Designing a nanobody against a bacterial HEAT repeat domain-containing protein

The target was a bacterial HEAT repeat domain-containing protein, or possibly one domain of it: MSMPQPIANMLLLQMMTQPKDIKLAAIYALGEGRCQADNITQELHKLSQSDDIEIRIAAIKALGRLYR

The starting binder was a nanobody (VHH): EVQLVESGGGLVQPGGSLRLSCAASGRTLDNSVNAWYRQAPGKGRELVAGITDGDFTIYADSVKGRFTISRDNAKNTLYLQMNSLRPEDTAVYYCVALLISKDNPDYDSGSWALYWGQGTLVTVSS

Predicted starting complex, target first:
Amino acid sequence: MSMPQPIANMLLLQMMTQPKDIKLAAIYALGEGRCQADNITQELHKLSQSDDIEIRIAAIKALGRLYR
Amino acid sequence: EVQLVESGGGLVQPGGSLRLSCAASGRTLDNSVNAWYRQAPGKGRELVAGITDGDFTIYADSVKGRFTISRDNAKNTLYLQMNSLRPEDTAVYYCVALLISKDNPDYDSGSWALYWGQGTLVTVSS
């Protein structure tokens, strides 16, 4: 069962606009919610190339969960 | 060329009410996630309230029960009704829109974007 897309889109907004601690939580929640939408996938792919190692690791893990 | 223009800010006494408006142009808000953020002097920008394209709402704990976010799709306008205002609500309030592509999973890669308004000042003081 995947997270409803409107809820996932709110998490995406928070991921894009919040400071690092909240950003990491939003990244984690998006992976757990497993809503495969192009906008969410593309933004997580951008973060998987982040210079910030914590953000990069979180995004890679979230992408792994989304695609399973 | 999406623009978000906030209005409705001003000076109000504690316990008072204000209604903020955010008029959008260039794109409709009905396929967007919208939010109000605020930034108090010397502090970071914080989320106040958000509304999804499915009309789910969220609120910061500090404003629950006092503030109400809403959207009027016919007027392409986002609102924030602020009641029982406190001095700690003093901040510049920003309108935010995350414009989302159509539901089609084949939409092009550039079809969403994040936009910020320029802000409207709310001062709560006796």

The site covered two largely helical stretches of the target. One, from Gln5 to Gln18, was rich in hydrophobic side chains, including Pro6, Met10, Leu13 and Met16. The other was polar and presented Asp38, Asn39, Gln42, Glu43 and Lys46.

Every structure and binding effect described here was predicted by computation rather than measured. Each round edited the template, meaning the best binder so far. Residues are numbered sequentially along each chain, not by an antibody scheme.

Round 1 introduced Trp112 to Asn in CDR3, and the prediction was tighter binding. The tryptophan had rested against target Asn39, Gln42 and Glu43. Asparagine gave up Gln42 but hydrogen-bonded to Glu43 and to both the side chain and backbone of Asn39. A small amide probably suited this polar patch better than a bulky ring. The variant became the template.

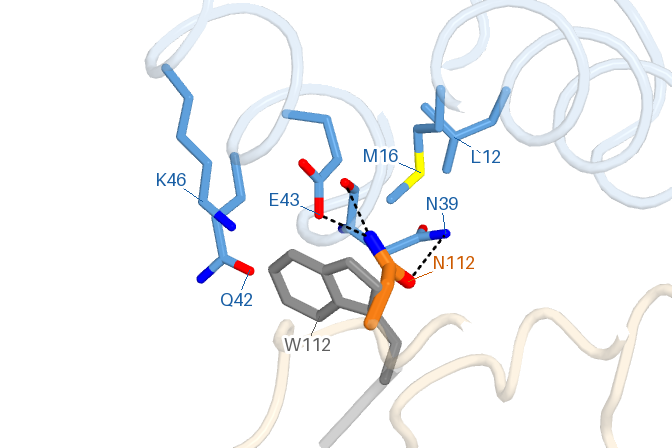
Trp112 to Asn near target Asn39, Gln42 and Glu43, with the old side chain gray, the new one orange and target residues blue. These views use one predicted model apiece and draw its polar contacts as dashes; some don't hold up in repeat predictions, and the text doesn't count them.

Round 2 modified the binder through Ser111 to Leu, and its predicted affinity held about steady. Serine had only grazed target Gln42, whereas leucine lay against Asp38 and Asn39 and made a backbone hydrogen bond to Gln42. Binder Asp53 meanwhile lost its contact with target Pro6 and its hydrogen bond to Asn9, which may have offset the gain. The edit was not kept.

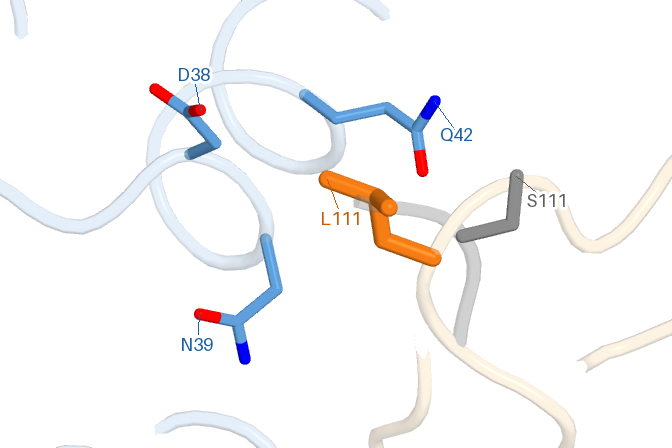
Ser111 to Leu beside target Asp38, Asn39 and Gln42.

Round 3 set Ile58 to Leu, Gly110 to Asp and Ser111 to Leu against the template, and the advantage in computed binding went to the variant. Where glycine had made only glancing contacts, Asp110 formed a salt bridge with target Lys46. Leu111 lay along target Asp38, Asn39 and Gln42, again with its backbone bond. In CDR2, position 58 traded target Met10 for a light touch on Gln14, and Asp53 lost its bond to target Asn9. Since Leu111 alone had tied, the charge pair was a plausible but unproven cause. All three edits were carried forward.

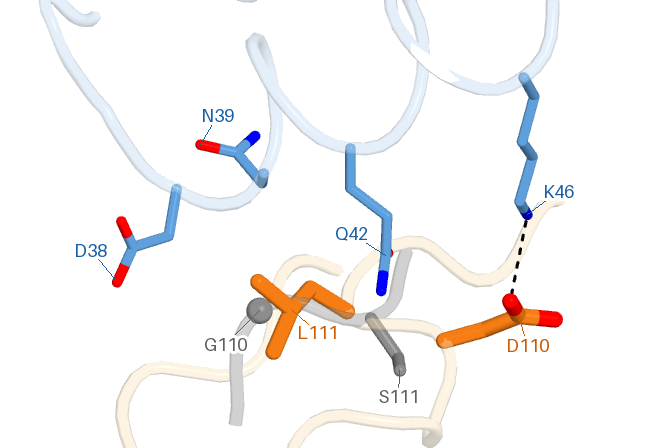
Ser111 to Leu and Gly110 to Asp with target Asp38, Asn39, Gln42 and Lys46.

With Thr52 to Leu, Leu58 to Asp and Asn112 to Tyr in round 4, the modelled association seemed to deteriorate sharply. No reliable pose emerged, so the new contacts were unknown. Thr52 had sat against target Pro6 and Met10, and Asn112 had bonded to target Asn39 and Glu43. Extra bulk at either position, or a charge at 58 near the hydrophobic helix, could have been responsible. The template stayed.

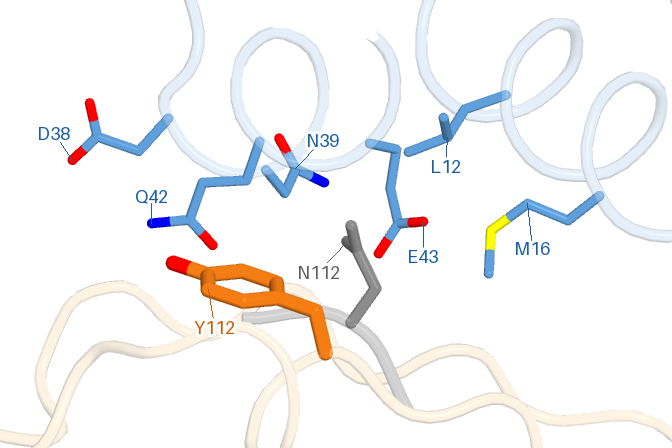
Asn112 to Tyr near target Met16, Asn39, Gln42 and Glu43.

With Gly54 to Thr, Leu98 to Phe, Leu111 to Gly and Asn112 to Asp, the round 5 variant ranked far below the template as a predicted binder and could not be placed with confidence. Leu98 had nestled among target Leu12, Leu13 and Met16, where a ring may not have fitted. Asp112 would also have brought a negative charge close to target Glu43, though neither effect was isolated.

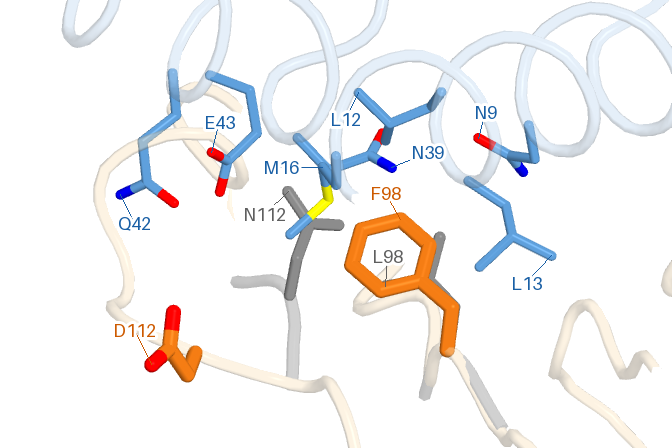
Leu98 to Phe and Asn112 to Asp, laid onto the earlier pose, with target Leu12, Leu13, Met16, Asn39 and Glu43.

Round 6 introduced Thr28 to Ser, Asn31 to Gly, Thr52 to Ala and Ser101 to Asp, and predicted binding tightened. Positions 28, 31 and 101 had no lasting target contact before or after. Ala52 kept threonine's contact with target Pro6 but released Met10, which binder Phe56 now reached. The smaller residue may have let that ring settle against the methionine, although the other edits could also have mattered. All four entered the template.

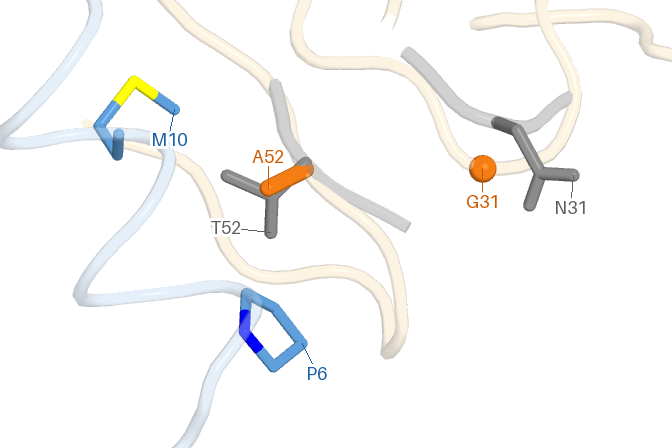
Thr52 to Ala and Asn31 to Gly, with target Pro6 and Met10.

Round 7 altered the binder through Asp53 to Ser, Ser109 to Pro and Asp110 to Thr, and its computed affinity fell steeply. The salt bridge to target Lys46 vanished, as did the backbone bonds from positions 109 and 111 to target Gln42 and the contacts of Leu111 with target Asp38 and Asn39. Ser53 only brushed target Pro6, which binder Phe56 picked up. Proline's rigidity, the missing charge or both probably loosened CDR3 from the polar patch. The edits were dropped.

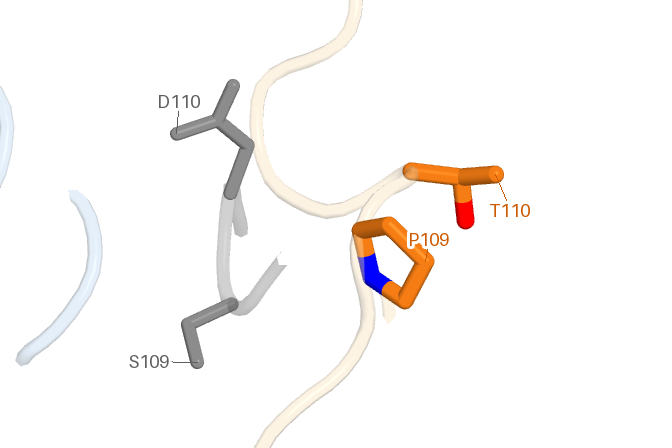
Ser109 to Pro and Asp110 to Thr, with the old binder laid onto the new pose.

Round 8 compared Ala35 to Ser, Leu98 to Gly and Ile100 to Leu with the template, and predicted binding favored the template by a wide margin. The variant had no dependable pose. Ala35 had skimmed target Leu13, and Ile100 had met target Asn9 and Asn39. Glycine at 98 may have left a hollow against the hydrophobic helix, but its share could not be separated.

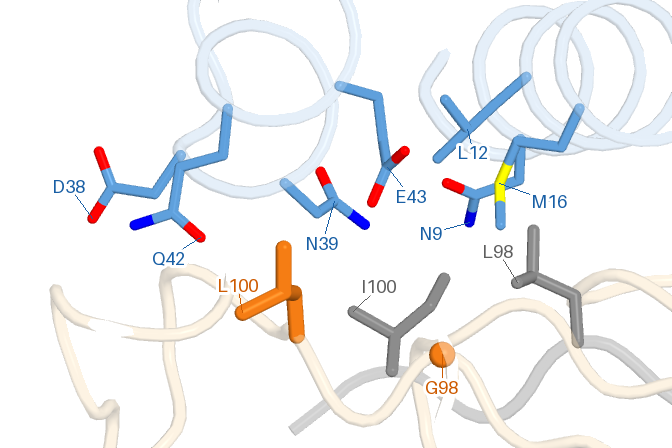
Ile100 to Leu and Leu98 to Gly near target Asn9, Leu12, Met16 and Asn39.

With Val33 to Trp, Leu98 to Tyr and Asn112 to Thr in round 9, the computed association seemed to weaken greatly, leaving no trustworthy pose. Val33 in CDR1 had fitted against target Asn9, Met10 and Leu13, sharing the last with binder Leu98. Two large aromatics plausibly overfilled this space, and threonine may not have reproduced the hydrogen bonds of Asn112.

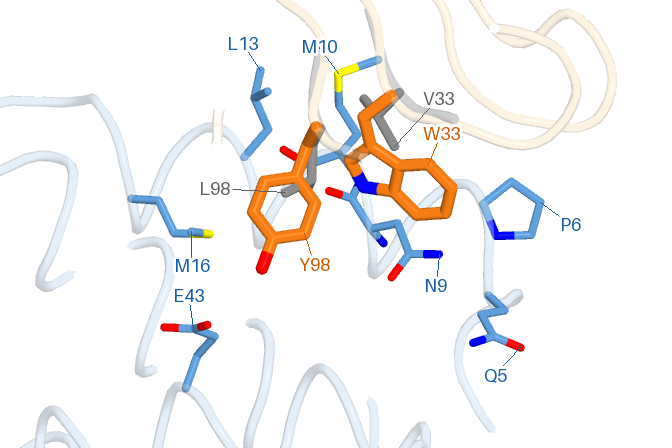
Val33 to Trp and Leu98 to Tyr, laid onto the earlier pose, with target Asn9, Met10, Leu13 and Met16.

With Val33 to Trp, Ser109 to Leu and Asp110 to Leu, the round 10 variant was expected to bind far less well than the template. Its placement was again uncertain. Tryptophan may have crowded the helix where valine had fitted, and Leu110 had no charge to pair with target Lys46. The fate of the backbone bond from position 109 to target Gln42 was unknown.

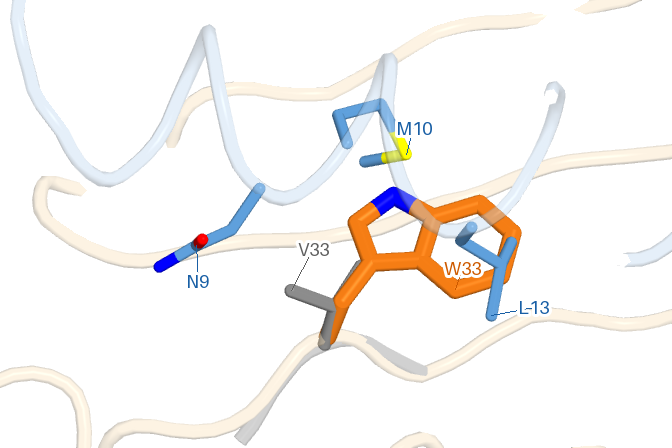
Val33 to Trp, laid onto the earlier pose, beside target Asn9, Met10 and Leu13.

Round 11 introduced Asp53 to Ser, Asp55 to Gly and Ser109 to Gly, and the prediction was looser binding. Contact between position 53 and target Pro6 faded, position 55 stayed off the interface, and Gly109 kept the backbone bond to target Gln42. These contacts explained little, though two new glycines might have made the loops too flexible. The template was retained.

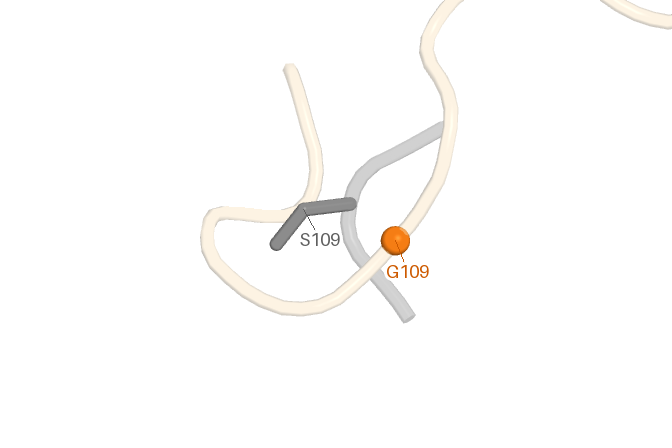
A close-up of Ser109 to Gly in the binder.

Round 12 changed the binder through Asp30 to Ser, Ala52 to Thr, Phe56 to Leu and Leu58 to Ile, and its modelled affinity fell. Thr52 regained target Met10, while Leu56 held target Ile7 but lacked the ring's contact with Met10. Position 58 touched that methionine either way, and position 30 remained unengaged. The edits were not kept, and the result was consistent with a preference for alanine at 52 alongside phenylalanine at 56.

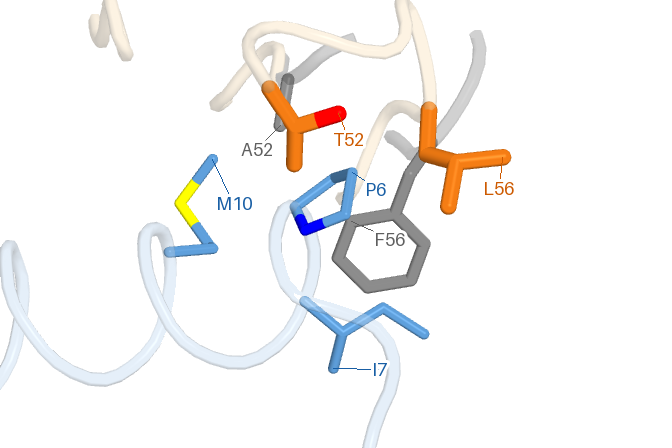
Ala52 to Thr and Phe56 to Leu with target Pro6, Ile7 and Met10.

Round 13 set Gly50 to Arg, Phe56 to Ile, Leu98 to Ile and Asn112 to Ser against the template, which held a large advantage in predicted binding. No convincing pose was found. Gly50 had lain just within reach of target Met10, so a long, charged arginine may have lacked room. The other edits each replaced an established contact residue, leaving the cause unresolved.

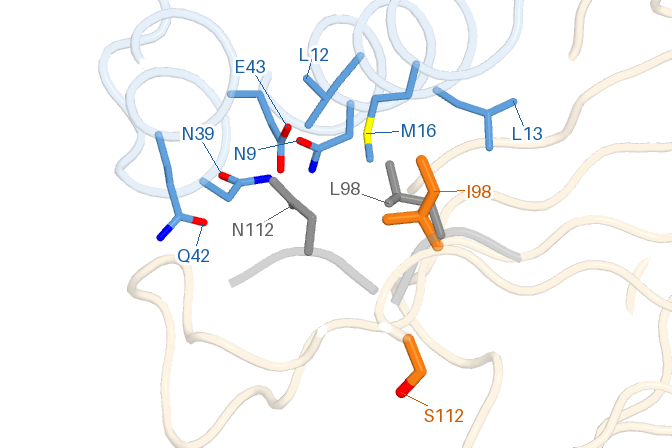
Asn112 to Ser and Leu98 to Ile, laid onto the earlier pose, with target Leu13, Met16, Asn39 and Glu43.

With Leu114 to Phe alone in round 14, the modelled association seemed to deteriorate severely. The leucine had pressed against target Met16 and Thr17, and the variant could not be positioned reliably. Both side chains are hydrophobic, so the likely problem was the size and flat shape of the ring. Leucine stayed.

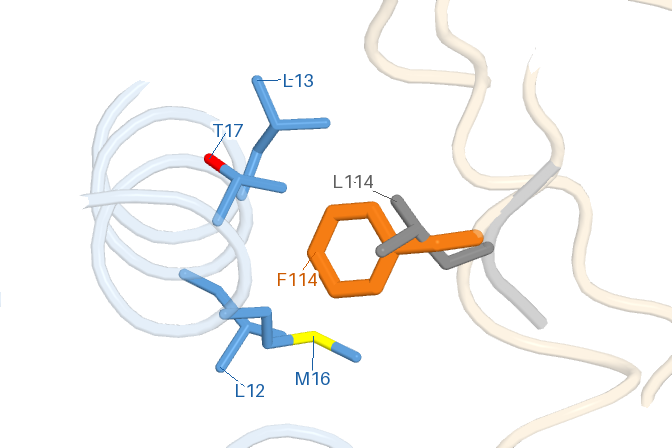
Leu114 to Phe, laid onto the earlier pose, near target Leu12, Leu13, Met16 and Thr17.

With Phe56 to Ile, Leu58 to Ile, Ile100 to Asn and Asn112 to Pro, the round 15 variant ranked far below the template in computed binding. Ile56 and Ile58 still reached the hydrophobic helix, but positions 100 and 112 disengaged. Ser109 lost its bond to target Gln42, and Asp110 its bridge to target Lys46. Proline cannot supply asparagine's hydrogen bonds and may also have reshaped CDR3, though it was not tested alone.

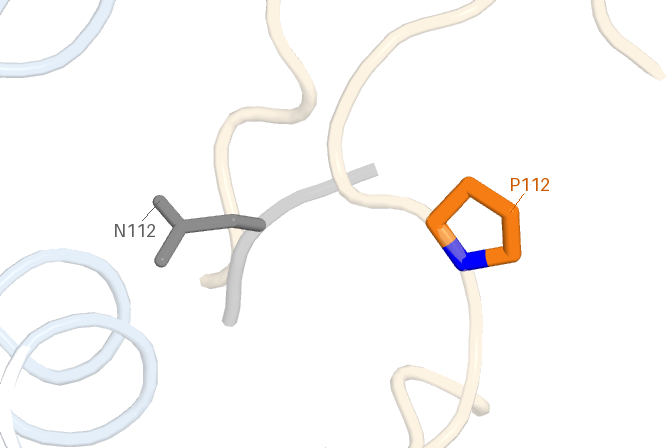
Asn112 to Pro, with the old binder laid onto the new pose.

Round 16 introduced Ala35 to Val, and predicted binding became much looser, with no credible pose. Alanine had made only faint contact with target Leu13, but that apparently did not signal spare room. Two extra methyl groups may have crowded the target helix or neighboring binder side chains. Alanine was kept.

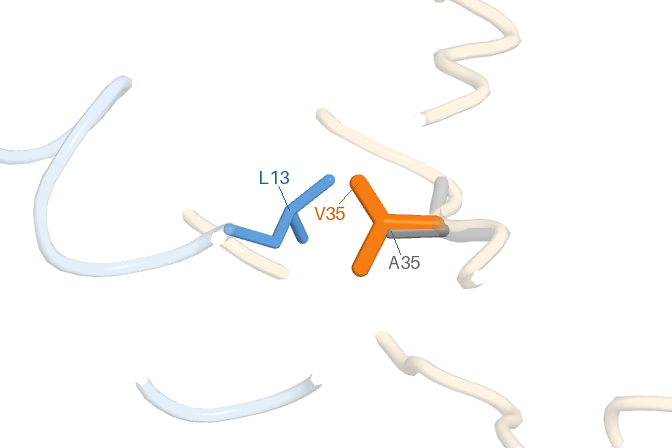
Ala35 to Val, laid onto the earlier pose, beside target Leu13.

Round 17 modified the binder through Ala52 to Pro, and its expected affinity fell. Proline touched target Met10 as well as Pro6, and framework residues Tyr37, Arg45 and Leu47 gained contacts with target Gln14, Gln18 and Met10, respectively. However, binder Val33 and Phe56 lost target Met10, and binder Ile100 lost target Asn9. This suggested a shifted seating whose gains did not repay the lost loop contacts.

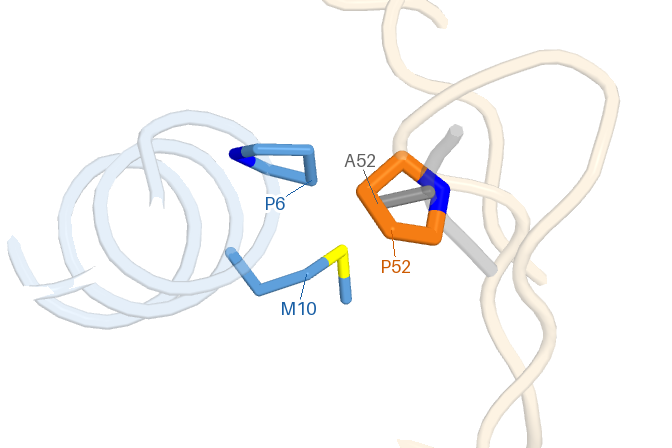
Ala52 to Pro beside target Pro6 and Met10.

The best design was the template from round 6, carrying Thr28 to Ser, Asn31 to Gly, Thr52 to Ala, Ile58 to Leu, Ser101 to Asp, Gly110 to Asp, Ser111 to Leu and Trp112 to Asn. It was predicted to bind far better than the start, with moderate confidence in the modelled interface.

Its sequence was: EVQLVESGGGLVQPGGSLRLSCAASGRSLDGSVNAWYRQAPGKGRELVAGIADGDFTLYADSVKGRFTISRDNAKNTLYLQMNSLRPEDTAVYYCVALLIDKDNPDYDSDLNALYWGQGTLVTVSS

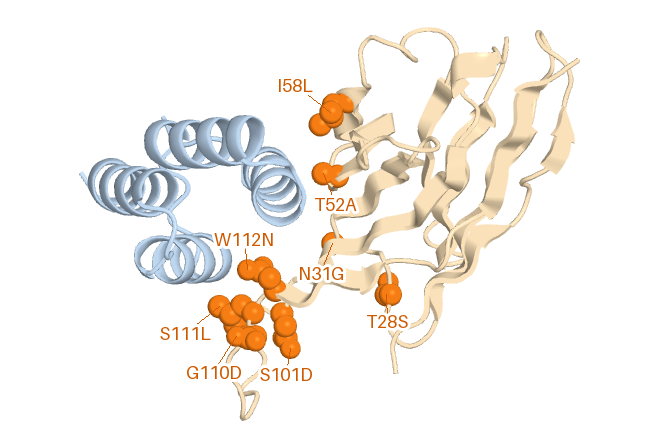
The final complex, with the target pale blue, the binder pale orange and side chains that differ from the start as orange spheres.

Against the target's hydrophobic helix, the predictions favored small or aliphatic binder residues, namely Val33, Ala35, Ala52, Leu58, Leu98, Ile100 and Leu114, with Phe56 covering target Ile7 and Met10. Framework Tyr37, Leu47 and Trp116 met target Gln14 or Thr17 but were never varied. At the polar patch, the predictions favored a small amide at 112 for target Asn39 and Glu43, an acid at 110 for Lys46, and backbone bonds from 109 and 111 to Gln42. Single edits argued against more bulk at 35 or 114 and against proline at 52. Combined edits argued, less specifically, against aromatics at 33 or 98, removing the side chain at 98, losing the charge at 110, and proline at 109 or 112.